A tryptophan set in a beta strand, with leucine and isoleucine nearby and charged residues around them, marked the site approached by a nanobody on a carboxypeptidase regulatory-like domain-containing protein from Bacteroidota.

Target sequence: MKNMKMTVLALGVMTAGLFAFKGLETGSIKGTVTPADGAVKAWALSATDTLKADIMNGAFEIVNVKPGDYRLIIEAKAPYKSTAKDGVSVKDAQPTDVGEIKLDQ

Starting nanobody: QGQLVESGGGLVQPGGSLRLSCADAGSTFSSDLIAWYRQAPGKERELVARIVLEFFPGYADFVKGRFTISRDNAKSTLYLQMNSLKPEDTAMYYCARINDGSPASEFYWGQGTRVTVSA

The two are predicted to dock like this:
């Protein structure tokens, strides 16, 4: 792994051994925002982890989320206000759908 | 490629207050998660507070309302207002940029500012 400087990007044998297989046991946080072009990024924060995903056509999915409780933050763009949703519980290997998040001005 | 510089530490009596500052000239400050960590002698570094954007602070349980994190993106400055300080708050305090769930070895750290709380 440490001696694979050119090839590490191709297969997930990099970073810490078989790291890609550990990610298969995680969940995700997904949802939508309205209006679809009102936000750019979603953030998931737990006591220990910070994850993010881009919002594309008003949809997002934050992947590789360990089970736990998260605060979801939607990073909006003007004129919309960024917002947060607490109490997002992620279960092992299950997607968590937070539904539609309507942005305010 | 900004450099993080902490200031505002010092010696203070129990019950006192300090305001820590972290300056960052880097262009990524406003788009990154920024946090305060501390490390007491003989202990591992631990999260104190983090903030996403200007509006979404989070705190470790031991803070119990005594500290307030804030940031001023126009000045590229992160603050930690520490009130009701206790001897167990004695530590080196660090500002860090946290880009995602990456290991701590991938964080950008400042040099730290020392806080000592004693009679």
């Amino acid at each position: 792994m440490k001696n694979m400087k050119m090839t590490v990007l191709a297969l997930g044998v990099m970073t810490a051994g078989l790291f890609a297989f550990k990610g298969l046991e995680t969940g995700s946080i997904k949802g939508t925002v309205t209006p679809a072009d009102g936000a750019v990024k979603a953030w998931a924060l737990s006591a220990t982890d910070t994850l993010k995903a881009d919002i594309m056509n008003g949809a997002f999915e934050i992947v590789n989320v360990k089970p736990g409780d998260y605060r979801l933050i939607i990073e909006a763009k003007a004129p919309y206000k960024s917002t947060a949703k607490d109490g997002v519980s992620v279960k092992d290997a299950q997607p968590t759908d937070v539904g539609e998040i309507k942005l305010d001005q | 490629q900004g450099q993080l510089v902490e200031s505002g530490g010092g010696l203070v009596q129990p019950g006192g207050s300090l305001r820590l500052s972290c300056a960052d000239a880097g262009s990524t400050f406003s788009s990154d998660l920024i946090a305060w960590y501390r490390q007491a002698p003989g202990k591992e570094r631990e999260l104190v507070a983090r903030i996403v954007l200007e509006f979404f602070p989070g705190y470790a349980d031991f803070v119990k309302g005594r500290f307030t994190i804030s940031r001023d993106n126009a000045k590229s400055t992160l603050y930690l207002q520490m009130n009701s300080l206790k001897p167990e708050d004695t530590a080196m305090y660090y500002c860090a940029r946290i880009n995602d769930g990456s290991p701590a070895s991938e964080f950008y750290w400042g040099q730290g500012t020392r806080v000592t709380v004693s009679a």

Every structure and effect described here came from a model's assessment of a predicted interface, and none was measured. Numbering runs sequentially along each chain and follows no antibody scheme.

At the start, the binder's CDR2 made most of the contacts. Its R50 lay against target L45 and hydrogen-bonded to the backbone of target S46, while its V52 rested on target W43, L45 and I73. Binder L53 met target E75, and binder F56 covered target I73, S82 and A84. From CDR1, L33 leaned on target T50.

Trial 1 made the change R50L in CDR2, and the variant ranked worse than the starting design. The model could not place it reliably. Leucine lacks arginine's reach and cannot donate a side-chain hydrogen bond to target S46, which may have been the cost.

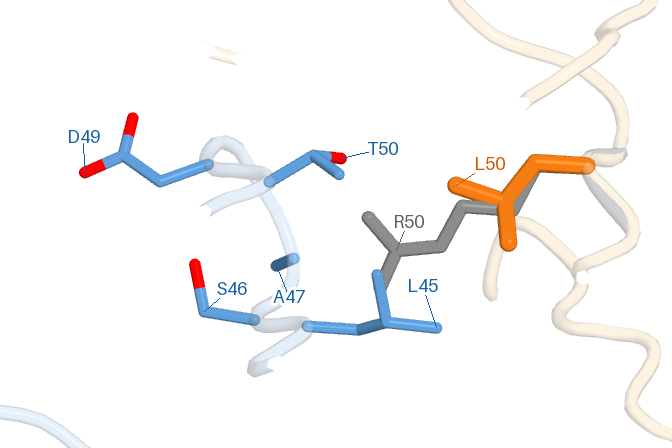
R50L is laid onto the earlier pose near target L45, S46 and T50, with the old side chain gray, the new one orange and target residues blue. Each close-up shows one of several predicted models, with close polar atoms joined by dashes; the text counts only contacts that most of the models share.

Trial 2, R50L/P57E, was less likely to bind, by the model. P57 in CDR2 had held no consistent contact, and the variant's position was uncertain. The added glutamate evidently did not make up for losing the arginine.

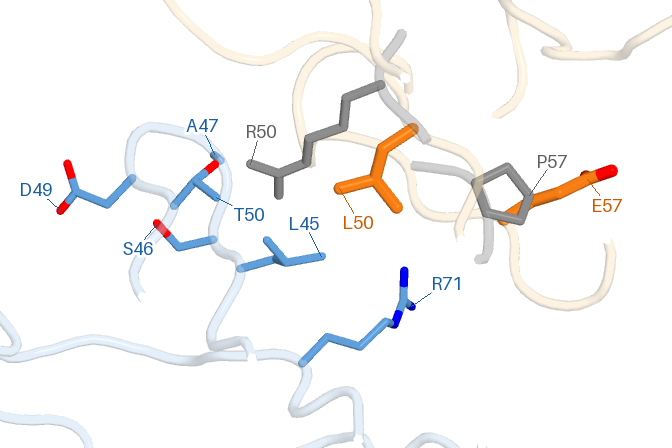
R50L/P57E is shown with target L45, S46, T50 and R71.

Trial 3, L33P/P57E, ranked about level with the start, which remained the current lead. Proline kept the CDR1 contact with target T50 and also met target W43, while binder E57 found no lasting partner. A compact nonpolar residue thus seemed acceptable at position 33.

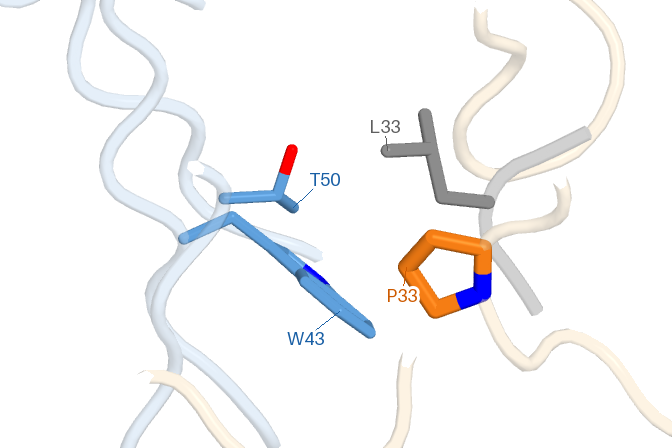
L33P is shown beside target W43 and T50.

Trial 4 introduced F56Y/I98D, which was predicted to stabilize the complex and became the current lead. In CDR3, I98 had lacked a regular partner, whereas D98 formed a salt bridge with target K52. Binder Y56 stayed against target I73 and A84, though no longer against S82. Elsewhere, binder S102 gained a backbone hydrogen bond to target K52, and binder D32 came close to the like charge of target E75. Pairing an acid with the lysine was a plausible source of the gain, but neither change was tested alone.

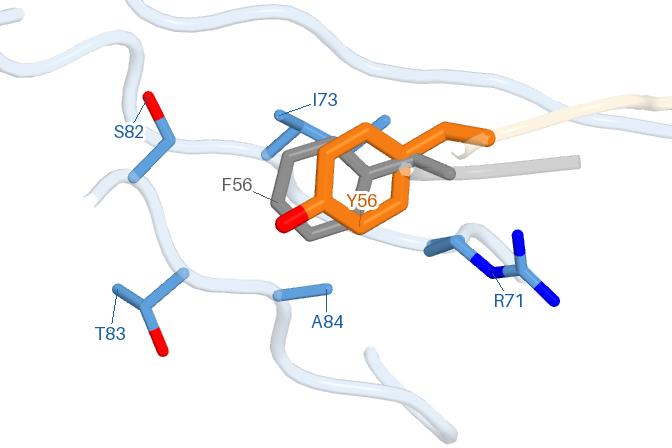
F56Y is shown among target R71, I73, S82, T83 and A84.

With L33F/N99D, trial 5 ranked worse than the current lead. Binder L33 had been touching target W43 and T50, and N99 in CDR3 had made a backbone hydrogen bond to target K52. No dependable arrangement emerged for the variant, so this trial could not show which change was responsible.

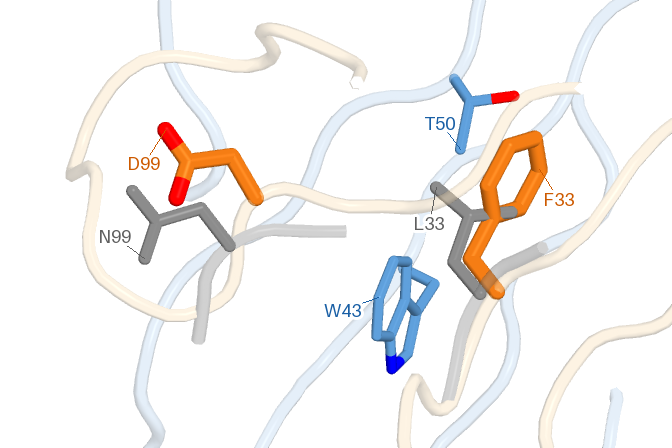
L33F/N99D is shown with target W43 and T50.

Trial 6 tested N99W, which was predicted to destabilize the complex. The model settled on no clear binding geometry. A backbone bond such as the one to target K52 needs no particular side chain, but a bulky indole may have disturbed the loop shape that supported it.

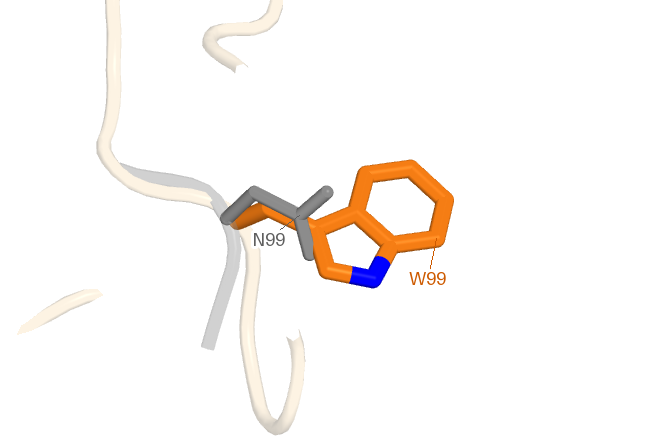
N99W is laid onto the earlier pose, with no target residue near enough to draw.

In trial 7, V52W/D98F left the nanobody far less likely to bind, by the model. Phenylalanine removed the charge that had paired with target K52, and tryptophan put a large ring where valine had fitted against target W43, L45 and I73. Either could have done the damage, and the new placement was too uncertain to interpret.

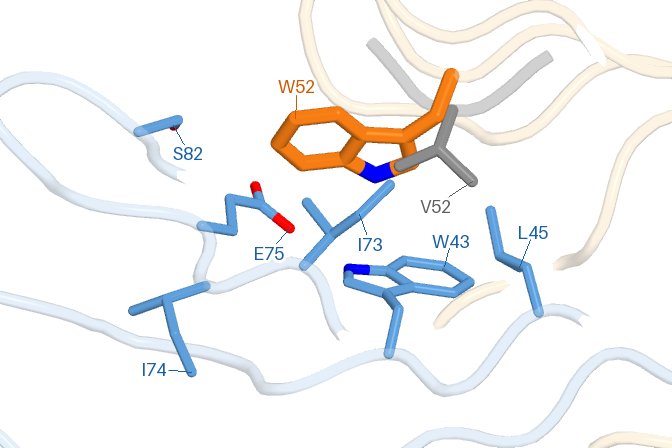
V52W is shown with target W43, L45, I73 and their neighbors.

Trial 8, L53K in CDR2, ranked far worse. Leucine had rested against target E75, so a lysine might have been expected to form a salt bridge, yet the variant could not be positioned with confidence. Nonpolar contact with the glutamate's carbon chain perhaps mattered more than an opposite charge.

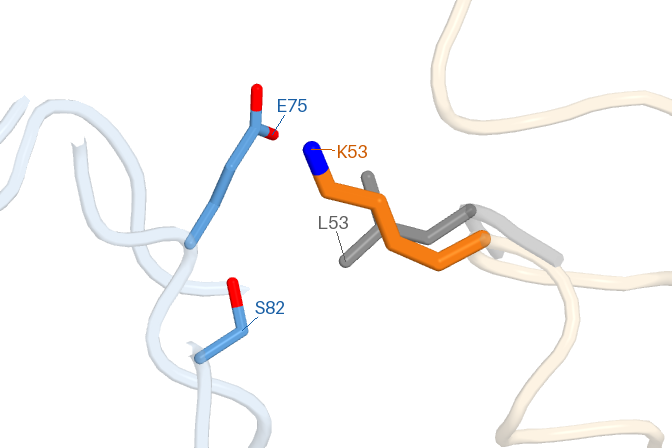
L53K is laid onto the earlier pose beside target E75 and S82.

Trial 9 made G101N/A104T in CDR3, giving a design that was more likely to bind, by the model. Neither original residue had engaged the target consistently. Afterwards N101 still did not, T104 only grazed target K52, and binder R50 lost a hydrogen bond to target T50. These contacts did not explain the gain. Both changes were carried into the current lead.

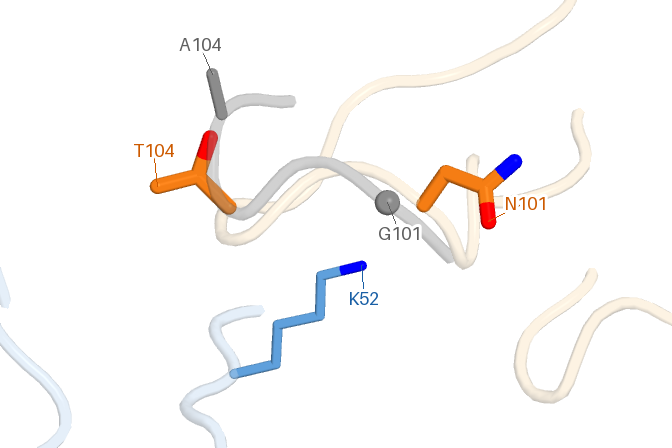
G101N/A104T is shown with target K52.

Trial 10, R50S/P103D, was predicted to destabilize the complex greatly. Binder R50 had still lain on target L45, while P103 in CDR3 had just brushed target K52. The variant had no trustworthy placement. Shortening the arginine fitted the setback seen with R50L, although removing a loop-stiffening proline could also have contributed.

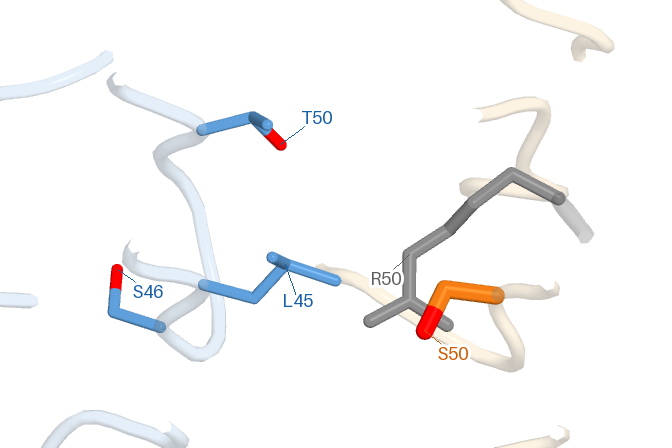
R50S is shown near target L45, S46 and T50.

Trial 11 took L33F alone, and it ranked far worse than the current lead. Phenylalanine touched target W43 and T50 just as leucine had, so the partners alone gave no explanation. Since proline had been tolerated, the likeliest reading was that an aromatic ring was too large here. The same change may have hurt trial 5.

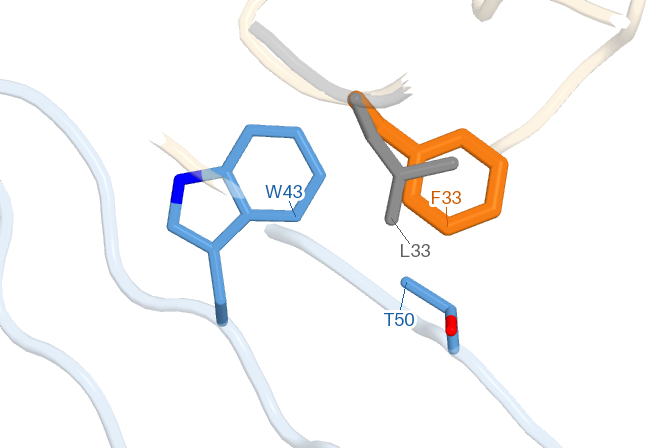
L33F is shown at target W43 and T50, with the old binder laid onto the new pose.

Trial 12, N99D/E106I, was about as likely to bind as the current lead, by the model, and was not kept. Binder D99 preserved the backbone hydrogen bond to target K52, and CDR3 position 106 had no persistent contact as either residue. Binder D100 gained a backbone hydrogen bond to target K41, a reminder that an extra bond need not improve a design.

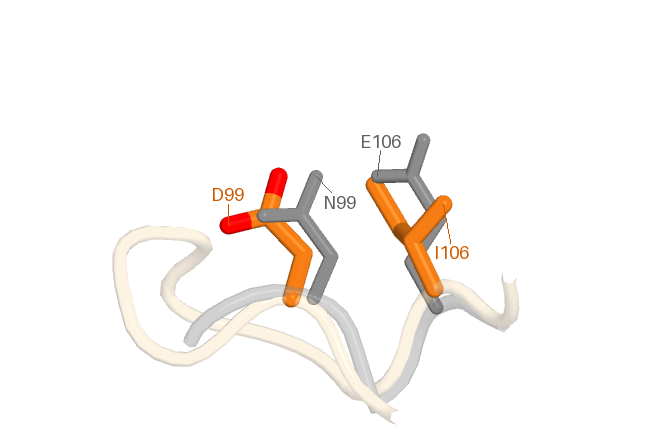
N99D/E106I is shown, with no target residue within drawing range.

In trial 13, S105L was predicted to stabilize the complex greatly, and the variant became the current lead. This CDR3 serine had only skimmed target W43, T50, L51 and K52, whereas leucine settled against target T50 and K52. Binder R50 also gained hydrogen bonds to target T50 and the backbone of target D49. Threonine's methyl group and lysine's long carbon chain both offer nonpolar surface, so leucine probably filled a loose spot and helped seat the rest of the interface.

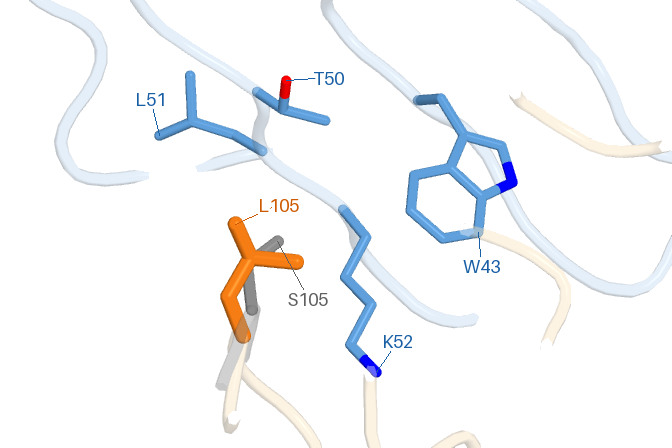
S105L is shown with target W43, T50, L51 and K52.

Trial 14 brought in F55K/N99D and left the ranking essentially unchanged, so the current lead stood. F55 in CDR2 had made no sustained contact, and lysine reached target S82 only lightly. Binder D99 retained the backbone bond to target K52.

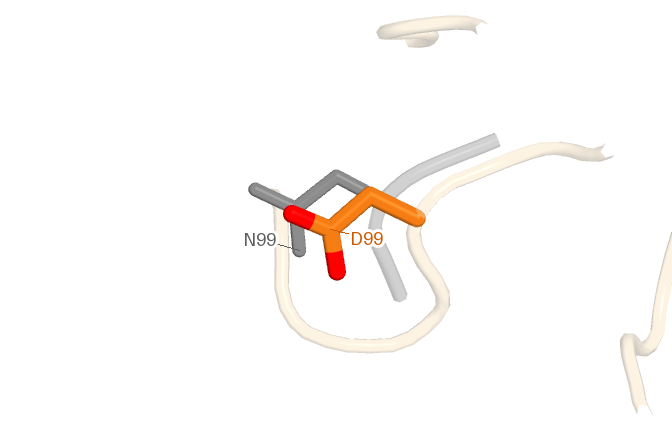
N99D, from the F55K/N99D pair, is shown with no target residue close enough to draw.

Trial 15 isolated N99D, which ranked neither clearly better nor worse and was not carried forward. The backbone hydrogen bond to target K52 persisted. Aspartate is nearly the same shape as asparagine, so its tolerance, set against the result for tryptophan, suggested that size mattered more than charge here.

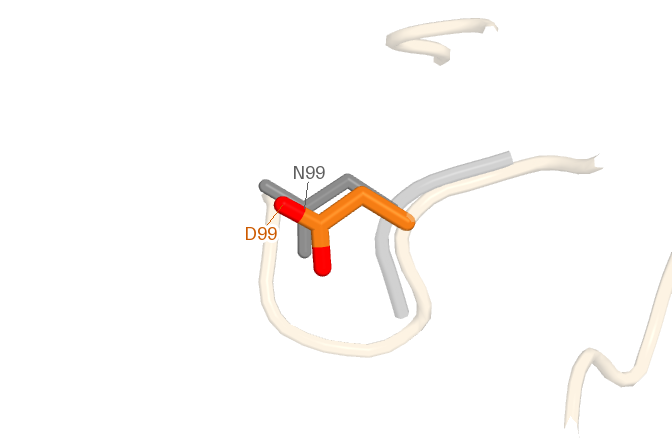
N99D is shown on its own, without nearby target residues.

Trial 16 combined L33F/D100P and was far less likely to bind, by the model. Binder F33 still met target W43 and T50, and proline in CDR3 grazed target K41 and K52 as aspartate had. The losses lay elsewhere: framework L47 left target T48, and binder R50 and Y56 lost their hydrogen bonds to the backbones of target D49 and S82, respectively. Given trial 11, the larger ring may have shifted the nanobody, though a role for the proline could not be excluded.

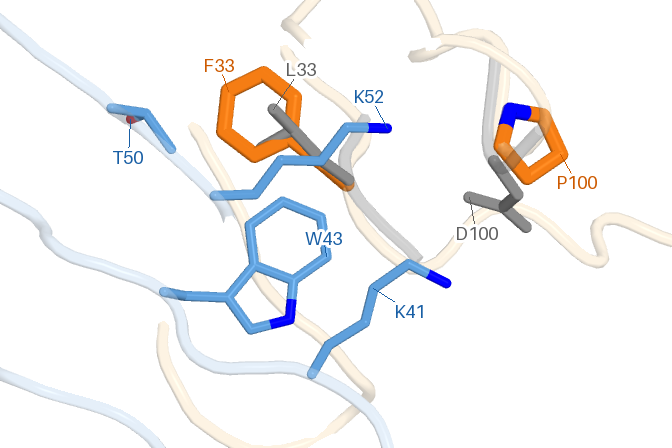
L33F/D100P is shown with target K41, W43, T50 and K52.

The best design overall came from trial 13 and carried F56Y/I98D/G101N/A104T/S105L. It ranked far better than the start, and its interface was predicted with moderate confidence.

Final nanobody: QGQLVESGGGLVQPGGSLRLSCADAGSTFSSDLIAWYRQAPGKERELVARIVLEFYPGYADFVKGRFTISRDNAKSTLYLQMNSLKPEDTAMYYCARDNDNSPTLEFYWGQGTRVTVSA

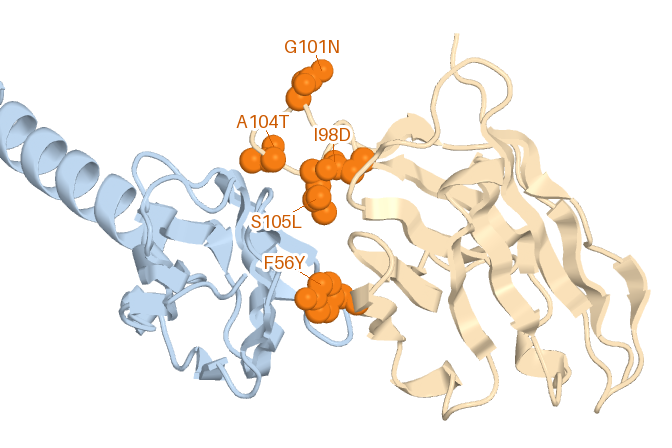
The whole final complex is shown with the target pale blue, the binder pale orange and the side chains changed from the start as orange spheres.

Taken together, the predictions favored a binder that surrounded target K52 with CDR3: an acid at 98 for the salt bridge, backbone hydrogen bonds from 99 and 102, and a leucine at 105 against target T50 and K52. That leucine gave the only gain traceable to a single change. N101 and T104 were favored as a pair, for reasons the contacts left unclear.

Over target W43 and L45, the model preferred modest aliphatic side chains, binder L33 and V52, with binder L53 alongside on target E75. It also favored arginine at binder position 50, long enough to lie on target L45 while bonding to target S46, D49 and T50. In the best design, binder Y56 covered target I73, S82 and A84 and bonded to the backbones of target S82 and T83. Binder D32 touched target W43 and paired with target K41 despite the nearby E75, and framework L47 rested on target T48.

The predictions argued against phenylalanine at binder position 33, tryptophan at 99, lysine at 53 and shorter replacements for R50. Less directly, since the two changes came together, they also discouraged enlarging binder V52 and giving up the acid at 98.